The target is Condensation domain-containing protein, from Bacteria.

Target sequence: MVLRSVSPSADIGSLRMWHVTLTVSGESQPIDHVRQALERLSHAHPFLLEARYGNDRAELRYWEEAEGMDAAVAIASAMWGTNERSSRLPGWDVVGLQVLDRQTYLLHEPLRVLPPEGRIAPF

Starting binder sequence: MKEIFRDTLSDSFKVEDLKVKAELTLTVYDDEDSDELKVEQVFKVDLENEDGSATQYPGNTLYVPKGEDAEEEIQDIAAFGERFFNNFINR

Computed backbone of the complex, before any changes:
């Protein structure tokens, strides 16, 4: 099999990298149901850094590409709704959002070490 | 299951005193008993400054049906990863 670089598109040079923290919450569910829903979401959303969860809330951290802050916020705000069917957590909604550009995140967020449970783990 | 393709991008940069080293590896596996190829992408990021160090390796696993469109789908996955990598390094 031979792979090659994608032909340049007009938009490749205009996208920036954004760190997103997305908090979702809803009616309490069995913890295994929440974990399974987040594992399904991770297969649909590339480059998930981490997800933490409890019975009634979850916190997702990931990288997203966007041209500017307004676009990054719009994509992140819609992310949960776009993946609602794959998540299987009915009635859960976005209750928190933080969007930082790459440089700000790298300079100001503390270094994080993944727990032994991996990227998707309880609080 | 047999590895049939692997490619790695690697680069580094600094933000003030934070050293950032990034590596994106795409690997394709062929399971002769399956009608799908397994495509893994792992984005390894090493962070270091005077306060400590950490490693992050976000990634995903995708399954691509074998057939006439498989190479194009894998090329699309690889192109997304390369764009993501270049934006992370430069933006």
């Amino acid at each position: 099999m031979v792979l090659r670089s994608v032909s340049p598109s007009a938009d490749i040079g205009s996208l920036r990298m954004w760190h997103v923290t997305l908090t979702v919450s809803g009616e309490s569910q069995p913890i295994d149901h929440v974990r399974q829903a987040l594992e399904r979401l991770s297969h649909a959303h590339p480059f998930l850094l981490e997800a933490r969860y409890g019975n009634d809330r979850a916190e997702l951290r990931y990288w997203e590409e966007a041209e500017g802050m307004d676009a990054a916020v719009a994509i992140a705000s819609a992310m949960w709704g776009t993946n609602e069917r794959s998540s299987r957590l009915p009635g859960w909604d976005v209750v928190g959002l933080q969007v930082l550009d790459r440089q700000t995140y790298l300079l100001h967020e503390p270094l994080r070490v993944l727990p032994p449970e991996g990227r998707i783990a309880p609080f | 299951m047999k590895e049939i393709f692997r490619d790695t991008l690697s680069d580094s940069f600094k933000v003030e005193d934070l050293k950032v080293k990034a590596e994106l590896t795409l690997t394709v596996y062929d399971d002769e008993d399956s009608d799908e190829l397994k495509v893994e992408q792992v984005f390894k990021v090493d962070l270091e400054n005077e306060d400590g160090s950490a490693t992050q390796y976000p990634g995903n696993t995708l399954y691509v049906p074998k057939g006439e469109d498989a190479e194009e789908e894998i090329q699309d996955i690889a192109a997304f990863g390369e764009r993501f990598f270049n934006n992370f390094i430069n933006r």

All structures here are computed, and every verdict on binding is a prediction from a modeled interface, not a measurement.

## Variant 1: E71N+I89E

Binder E71 grazes target M1, V2 and L3, while binder I89 hydrogen-bonds through its backbone to target R102. Does E71N+I89E make the binder stickier in the model?

No, it is predicted to be less sticky. That bond disappears, and binder F13 loses its packing against target R102 and L106. These losses may outweigh new contacts elsewhere, though neither mutation can be blamed alone.

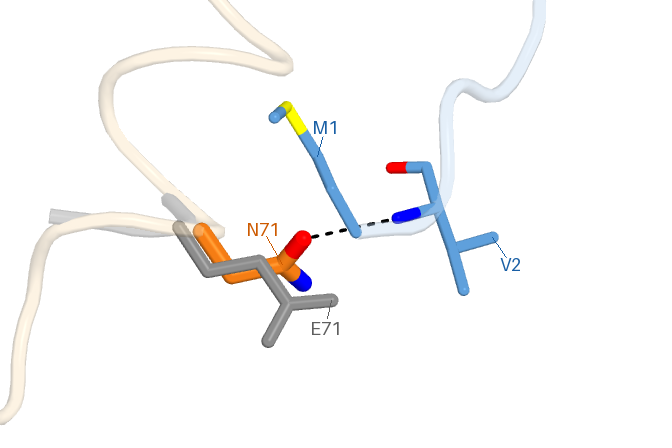
E71N near target M1 and V2, with the old side chain in gray overlaid on the new pose, the new one in orange and target residues in blue. Dashes in these pictures mark polar contacts in a single prediction; only those that persist from model to model count as bonds in the text.

## Variant 2: Q56W+Y57I

Binder Q56 brushes target R112, and its neighbor Y57 has no lasting contact. Does Q56W+Y57I make this a weaker binder?

No, predicted binding is about unchanged. The tryptophan rests against target W63, Y105 and L106, but the added packing brings the pair no clear benefit.

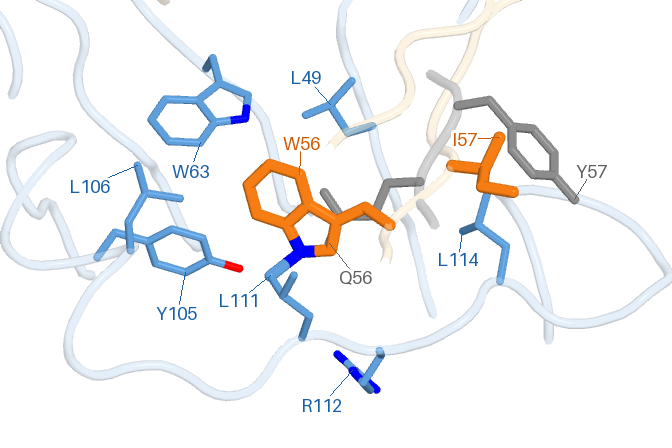
Q56W+Y57I with target W63, Y105, L106 and R112.

## Variant 3: I4L

In the binder's first strand, I4 only just reaches target M1. What happens to binding if we go with I4L?

Very little, the model predicts. Leucine makes no steady target contact, and there is probably little to lose here.

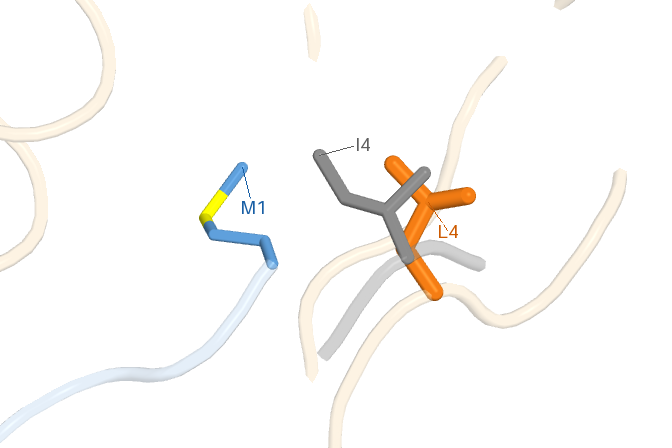
I4L beside target M1.

## Variant 4: L62M+F88L

Binder L62 skims target H43. On the binder's helix, F88 lies against target M17, W63 and R102, its backbone hydrogen-bonding to that arginine. Does L62M+F88L make the binder stickier?

No, it is expected to be less sticky. Binder M62 reaches target L3, but binder L88 gives up target M17, and binder I89 loses its bond to target R102. Leucine may be too short to replace the ring, although the two mutations are not separated.

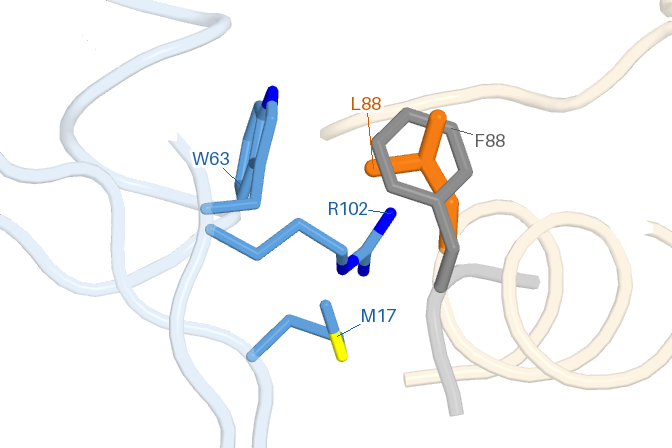
F88L among target M17, W63 and R102.

## Variant 5: E82S+R91I

Binder E82 hydrogen-bonds to target S5. Binder R91 bonds to the backbone of target G13 and L15 and leans on target G13 and R16. Does E82S+R91I weaken binding?

No, computed binding stays about level. Both new side chains touch the target only lightly, suggesting that the lost hydrogen bonds are worth little, perhaps because water can replace them.

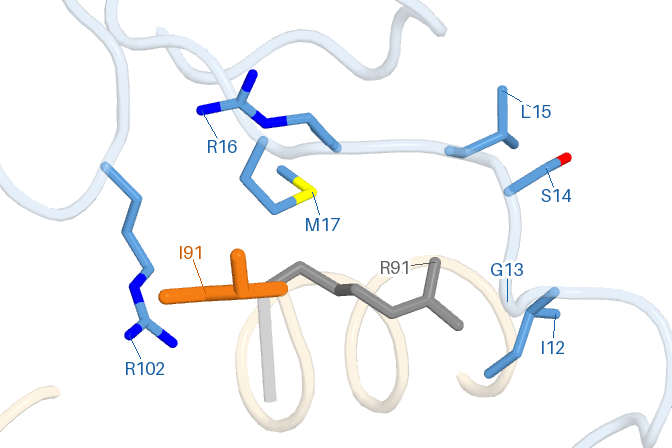
R91I with target G13, L15, R16 and R102.

## Variant 6: Q41R

In the binder's third strand, Q41 sits against target F47. What happens to binding with Q41R?

It is roughly unchanged in the prediction. Arginine lies on target P46 and L48 instead, and binder L24 loses target F47, in what looks like an even trade.

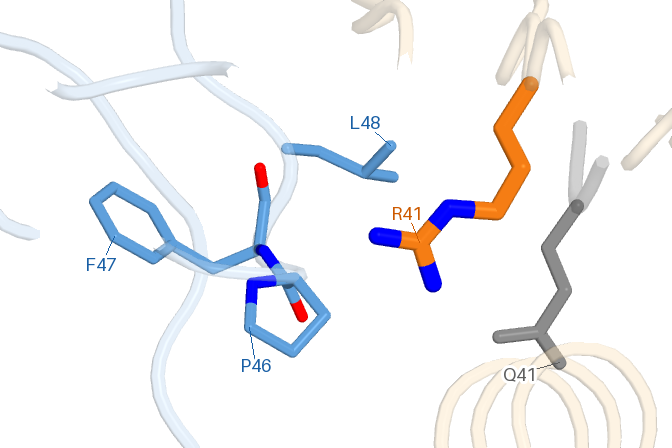
Q41R beside target P46, F47 and L48.

## Variant 7: Q75E

Q75, on the binder's helix, rests on target L3. Does Q75E make the binder stickier?

No, it is modeled as about equally sticky. Glutamate lets go of the target, while binder L47 picks up target L106, possibly compensating. The starting binder is still the parent sequence.

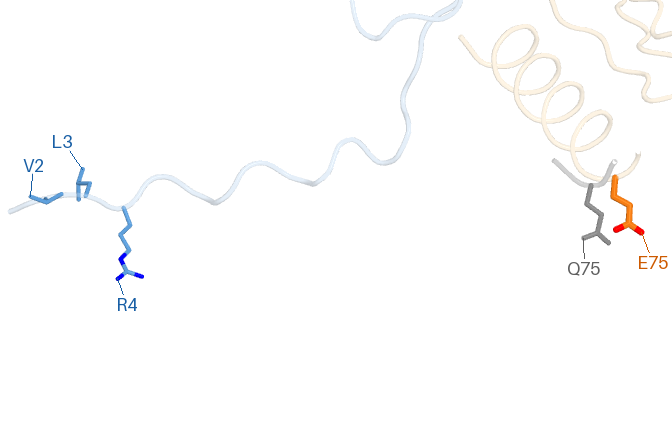
Q75E near target V2, L3 and R4.

## Variant 8: A54E+R91D

Binder A54 brushes target L111, R112 and V113, while the binder's last residue, R91, engages target G13, L15 and R16. Does A54E+R91D make this a weaker binder?

No, a stronger one is predicted, and it becomes the parent sequence. Binder D91 forms a salt bridge with target R102, packs against target R16 and hydrogen-bonds to the backbone of target M17. Binder E54 has no steady contact. An acid plausibly suits these target arginines better than another positive charge does, but the gain belongs to the pair.

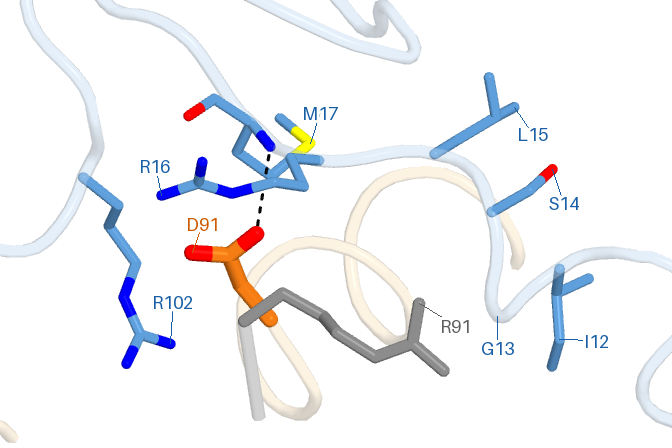
R91D with target R16, M17 and R102.

## Variant 9: P58S

In the binder's fourth strand, P58 presses on target L49, E50 and R119. What happens to binding if we choose P58S?

Predicted binding improves, and P58S joins the parent sequence. Serine settles against target F47, L48 and L49, and binder E54 now hydrogen-bonds to the backbone of target R112. Proline restricts the backbone and lacks an amide hydrogen, so replacing it may let the strand fit the target better.

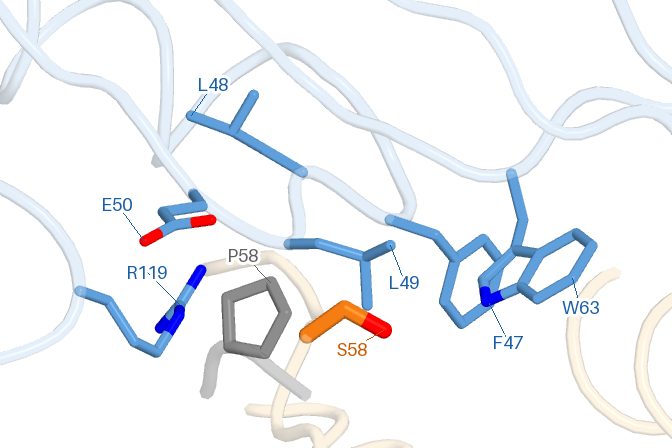
P58S beside target F47, L48, L49, E50 and R119.

## Variant 10: Y57Q+N60L

Binder Y57 lightly touches target L48, L49 and R119, and binder N60 lies on target P46. Does Y57Q+N60L make the binder stickier?

No, it is predicted to be about as sticky. The backbone of binder Q57 bonds to target R119, and binder L60 shifts onto target A44 and F47. These contacts may merely replace the old ones.

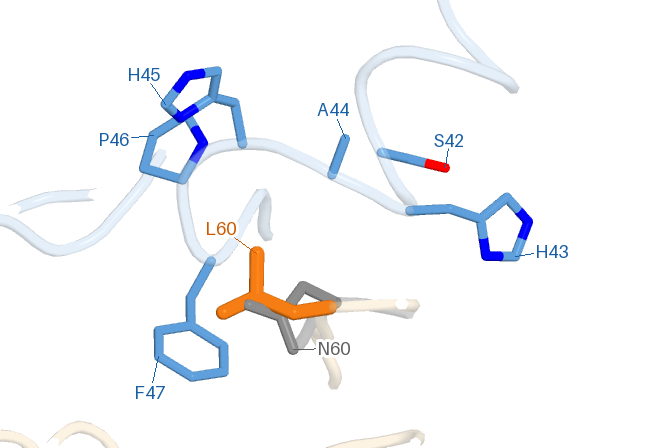
N60L near target A44, P46 and F47.

## Variant 11: V64D

V64, in the binder's fourth strand, has no regular contact with the target. Does V64D make this a weaker binder?

Yes, modeled binding is weaker. Aspartate finds no steady partner either, but the pose shifts, and binder E54 loses target L111 and its bond to target R112. Aspartate is charged and forms strands poorly, so it may unsettle the sheet that supports the interface.

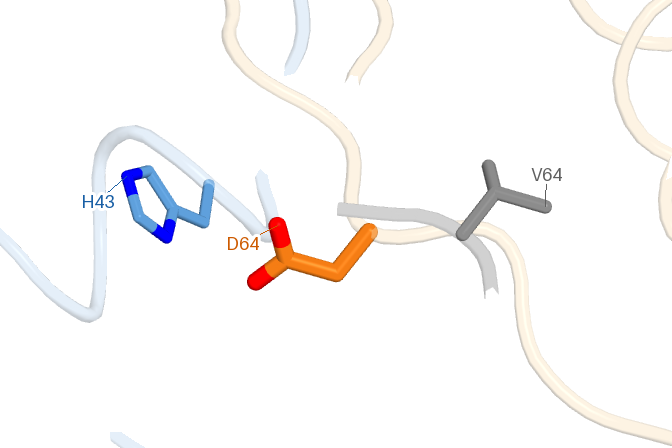
V64D near target H43, with the old binder overlaid on the new pose.

## Variant 12: G59E

Binder G59 makes only glancing contact with target R119 and the stretch around target F47. What happens to binding if we go with G59E?

It improves in the prediction, so the parent sequence gains G59E. Binder E59 makes a backbone-to-backbone hydrogen bond with target F47 and a salt bridge with target R119. Binder Q41 and N60 also close onto target F47. Replacing flexible glycine probably steadies the strand against this loop.

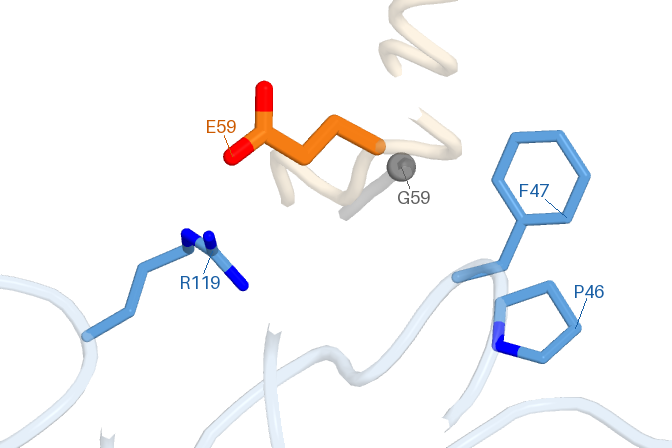
G59E with target P46, F47 and R119.

## Variant 13: E71Y

On the binder's helix, E71 just grazes target V2. Does E71Y make the binder stickier?

No, expected stickiness is about the same. Tyrosine makes no lasting contact, so its ring apparently has nothing to grip.

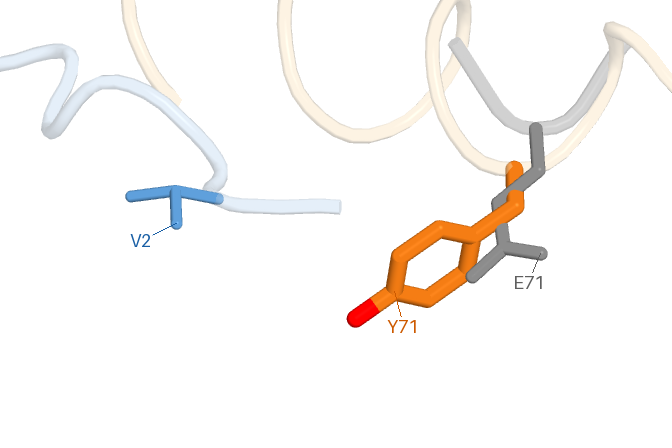
E71Y near target V2.

## Variant 14: L47M+E59Q

Binder L47 rests on target L106 and L111, while binder E59 bonds to target F47 and R119. Does L47M+E59Q weaken binding?

No, predicted binding holds roughly steady. Methionine keeps only target L106. Glutamine loses the salt bridge but retains the backbone bond to target F47, suggesting that backbone pairing matters more here than charge.

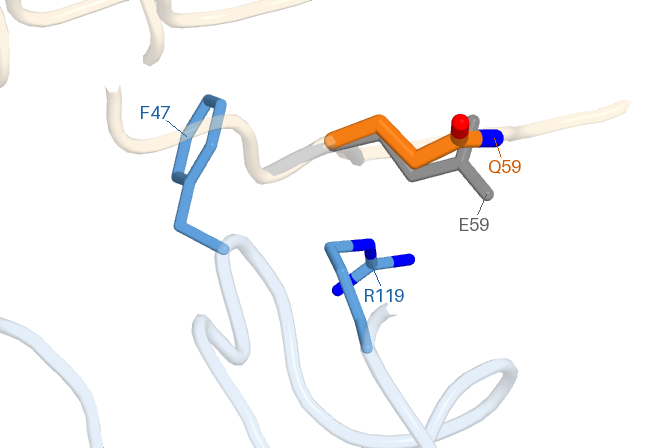
E59Q beside target F47 and R119.

## Variant 15: L18H

In the binder's second strand, L18 sits against L106 on a target helix. What happens to binding with L18H?

Predicted binding gets much weaker. Histidine merely brushes target L107, and binder V15 and L47 also lose target L106. The polar ring likely disrupts a whole hydrophobic cluster around that leucine.

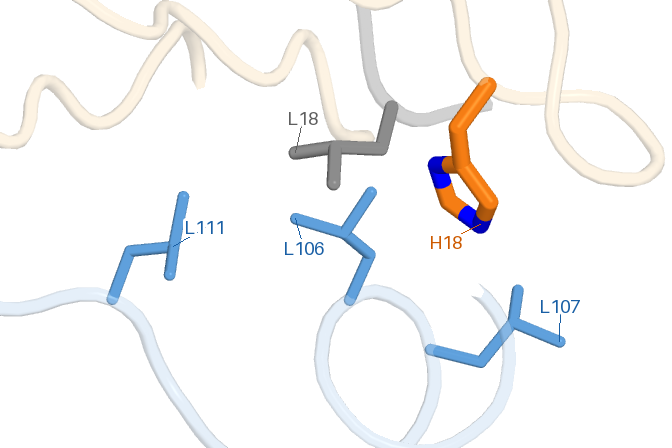
L18H with target L106, L107 and L111.

## Variant 16: Q56F+S58Y

Binder Q56 now touches target L49 and hydrogen-bonds to target W63 and Y105, while binder S58 lies against target F47 and L49. Does Q56F+S58Y make the binder stickier?

No, it is predicted to be far less sticky. Both rings find packing, and the tyrosine bonds to target W63. However, the glutamine's hydrogen bonds vanish, as do those from binder E54 and E59 to the target backbone. The combined bulk may push the strand out of position.

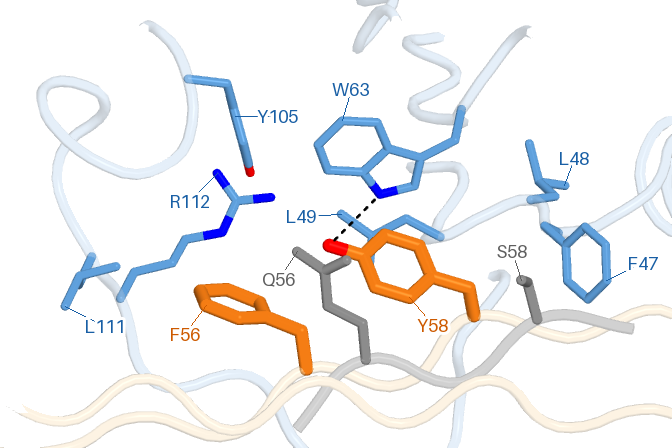
Q56F+S58Y among target F47, L49, W63, Y105 and L111.

## Variant 17: E71W

The parent sequence still has E71, in faint contact with target V2. Does E71W make this a weaker binder?

No, computed binding is essentially unchanged. Like tyrosine, tryptophan finds no steady partner. The salt bridge between binder E59 and target R119 is among the contacts lost, again suggesting that it is dispensable.

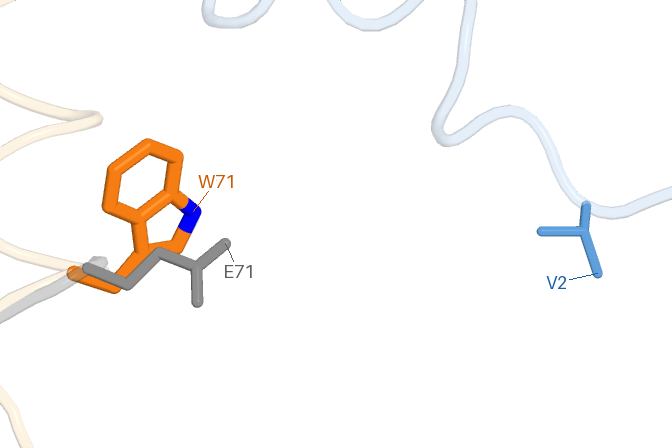
E71W near target V2.

## Variant 18: F88M

Binder F88 nestles against target M17, W63 and R102. What happens to binding if we take F88M?

Nothing much, by prediction. Methionine keeps those partners and the backbone bond to target R102. Unlike leucine, it still reaches target M17, so hydrophobic reach seems to matter more than aromaticity.

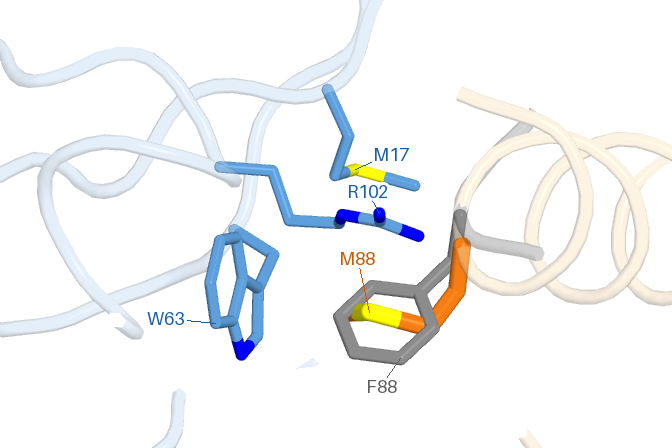
F88M among target M17, W63 and R102.

## Variant 19: F5Y+N60S

Binder F5 lies on target M1 and L3, and binder N60 on target P46 and F47. Does F5Y+N60S make the binder stickier?

No, the model makes it less sticky. Serine keeps the asparagine's partners, while tyrosine loses target L3. The added hydroxyl on the ring may suit this nonpolar patch poorly, but either mutation could be responsible.

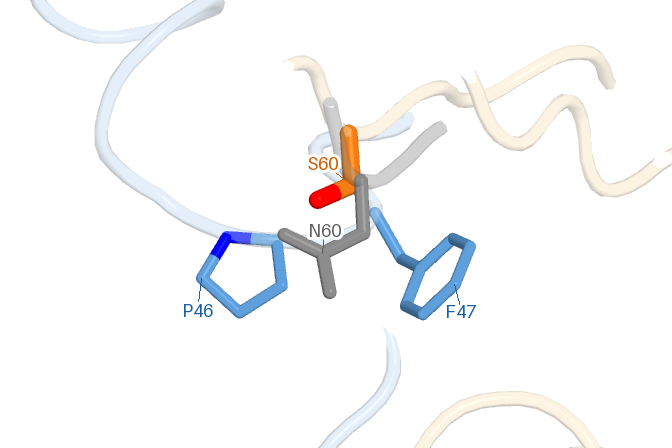
N60S beside target P46 and F47.

## What the target wants

The best design is variant 12, which carries A54E+P58S+G59E+R91D and is predicted to bind far better than the start.

Final binder sequence: MKEIFRDTLSDSFKVEDLKVKAELTLTVYDDEDSDELKVEQVFKVDLENEDGSETQYSENTLYVPKGEDAEEEIQDIAAFGERFFNNFIND

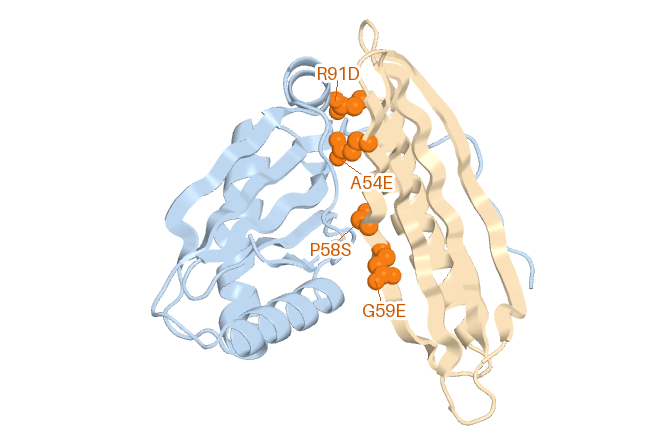
The final complex, with the target pale blue, the binder pale orange and the side chains that differ from the start as orange spheres.

The predictions favor a fourth binder strand that fits closely along target P46 to L49. That means small serine over proline at binder position 58, and glutamate over glycine at 59, where glutamine also appears to preserve the backbone bond to target F47. Binder Q56 and E54 add hydrogen bonds nearby.

They also favor hydrophobic side chains, most clearly leucine at binder position 18, which joins binder F13, V15 and L47 around target L106. Phenylalanine or methionine at binder position 88 covers target M17 and W63. Binder L24, F43, F80 and F84 surround target F47, though no variant tests them. Aspartate at binder position 91, near target R16 and R102, is favored together with A54E.

The predictions argue against histidine at binder position 18, paired aromatic rings at 56 and 58, and aspartate at 64, as well as the combinations E71N+I89E, L62M+F88L and F5Y+N60S. Large rings at the peripheral binder position 71 bring no predicted gain.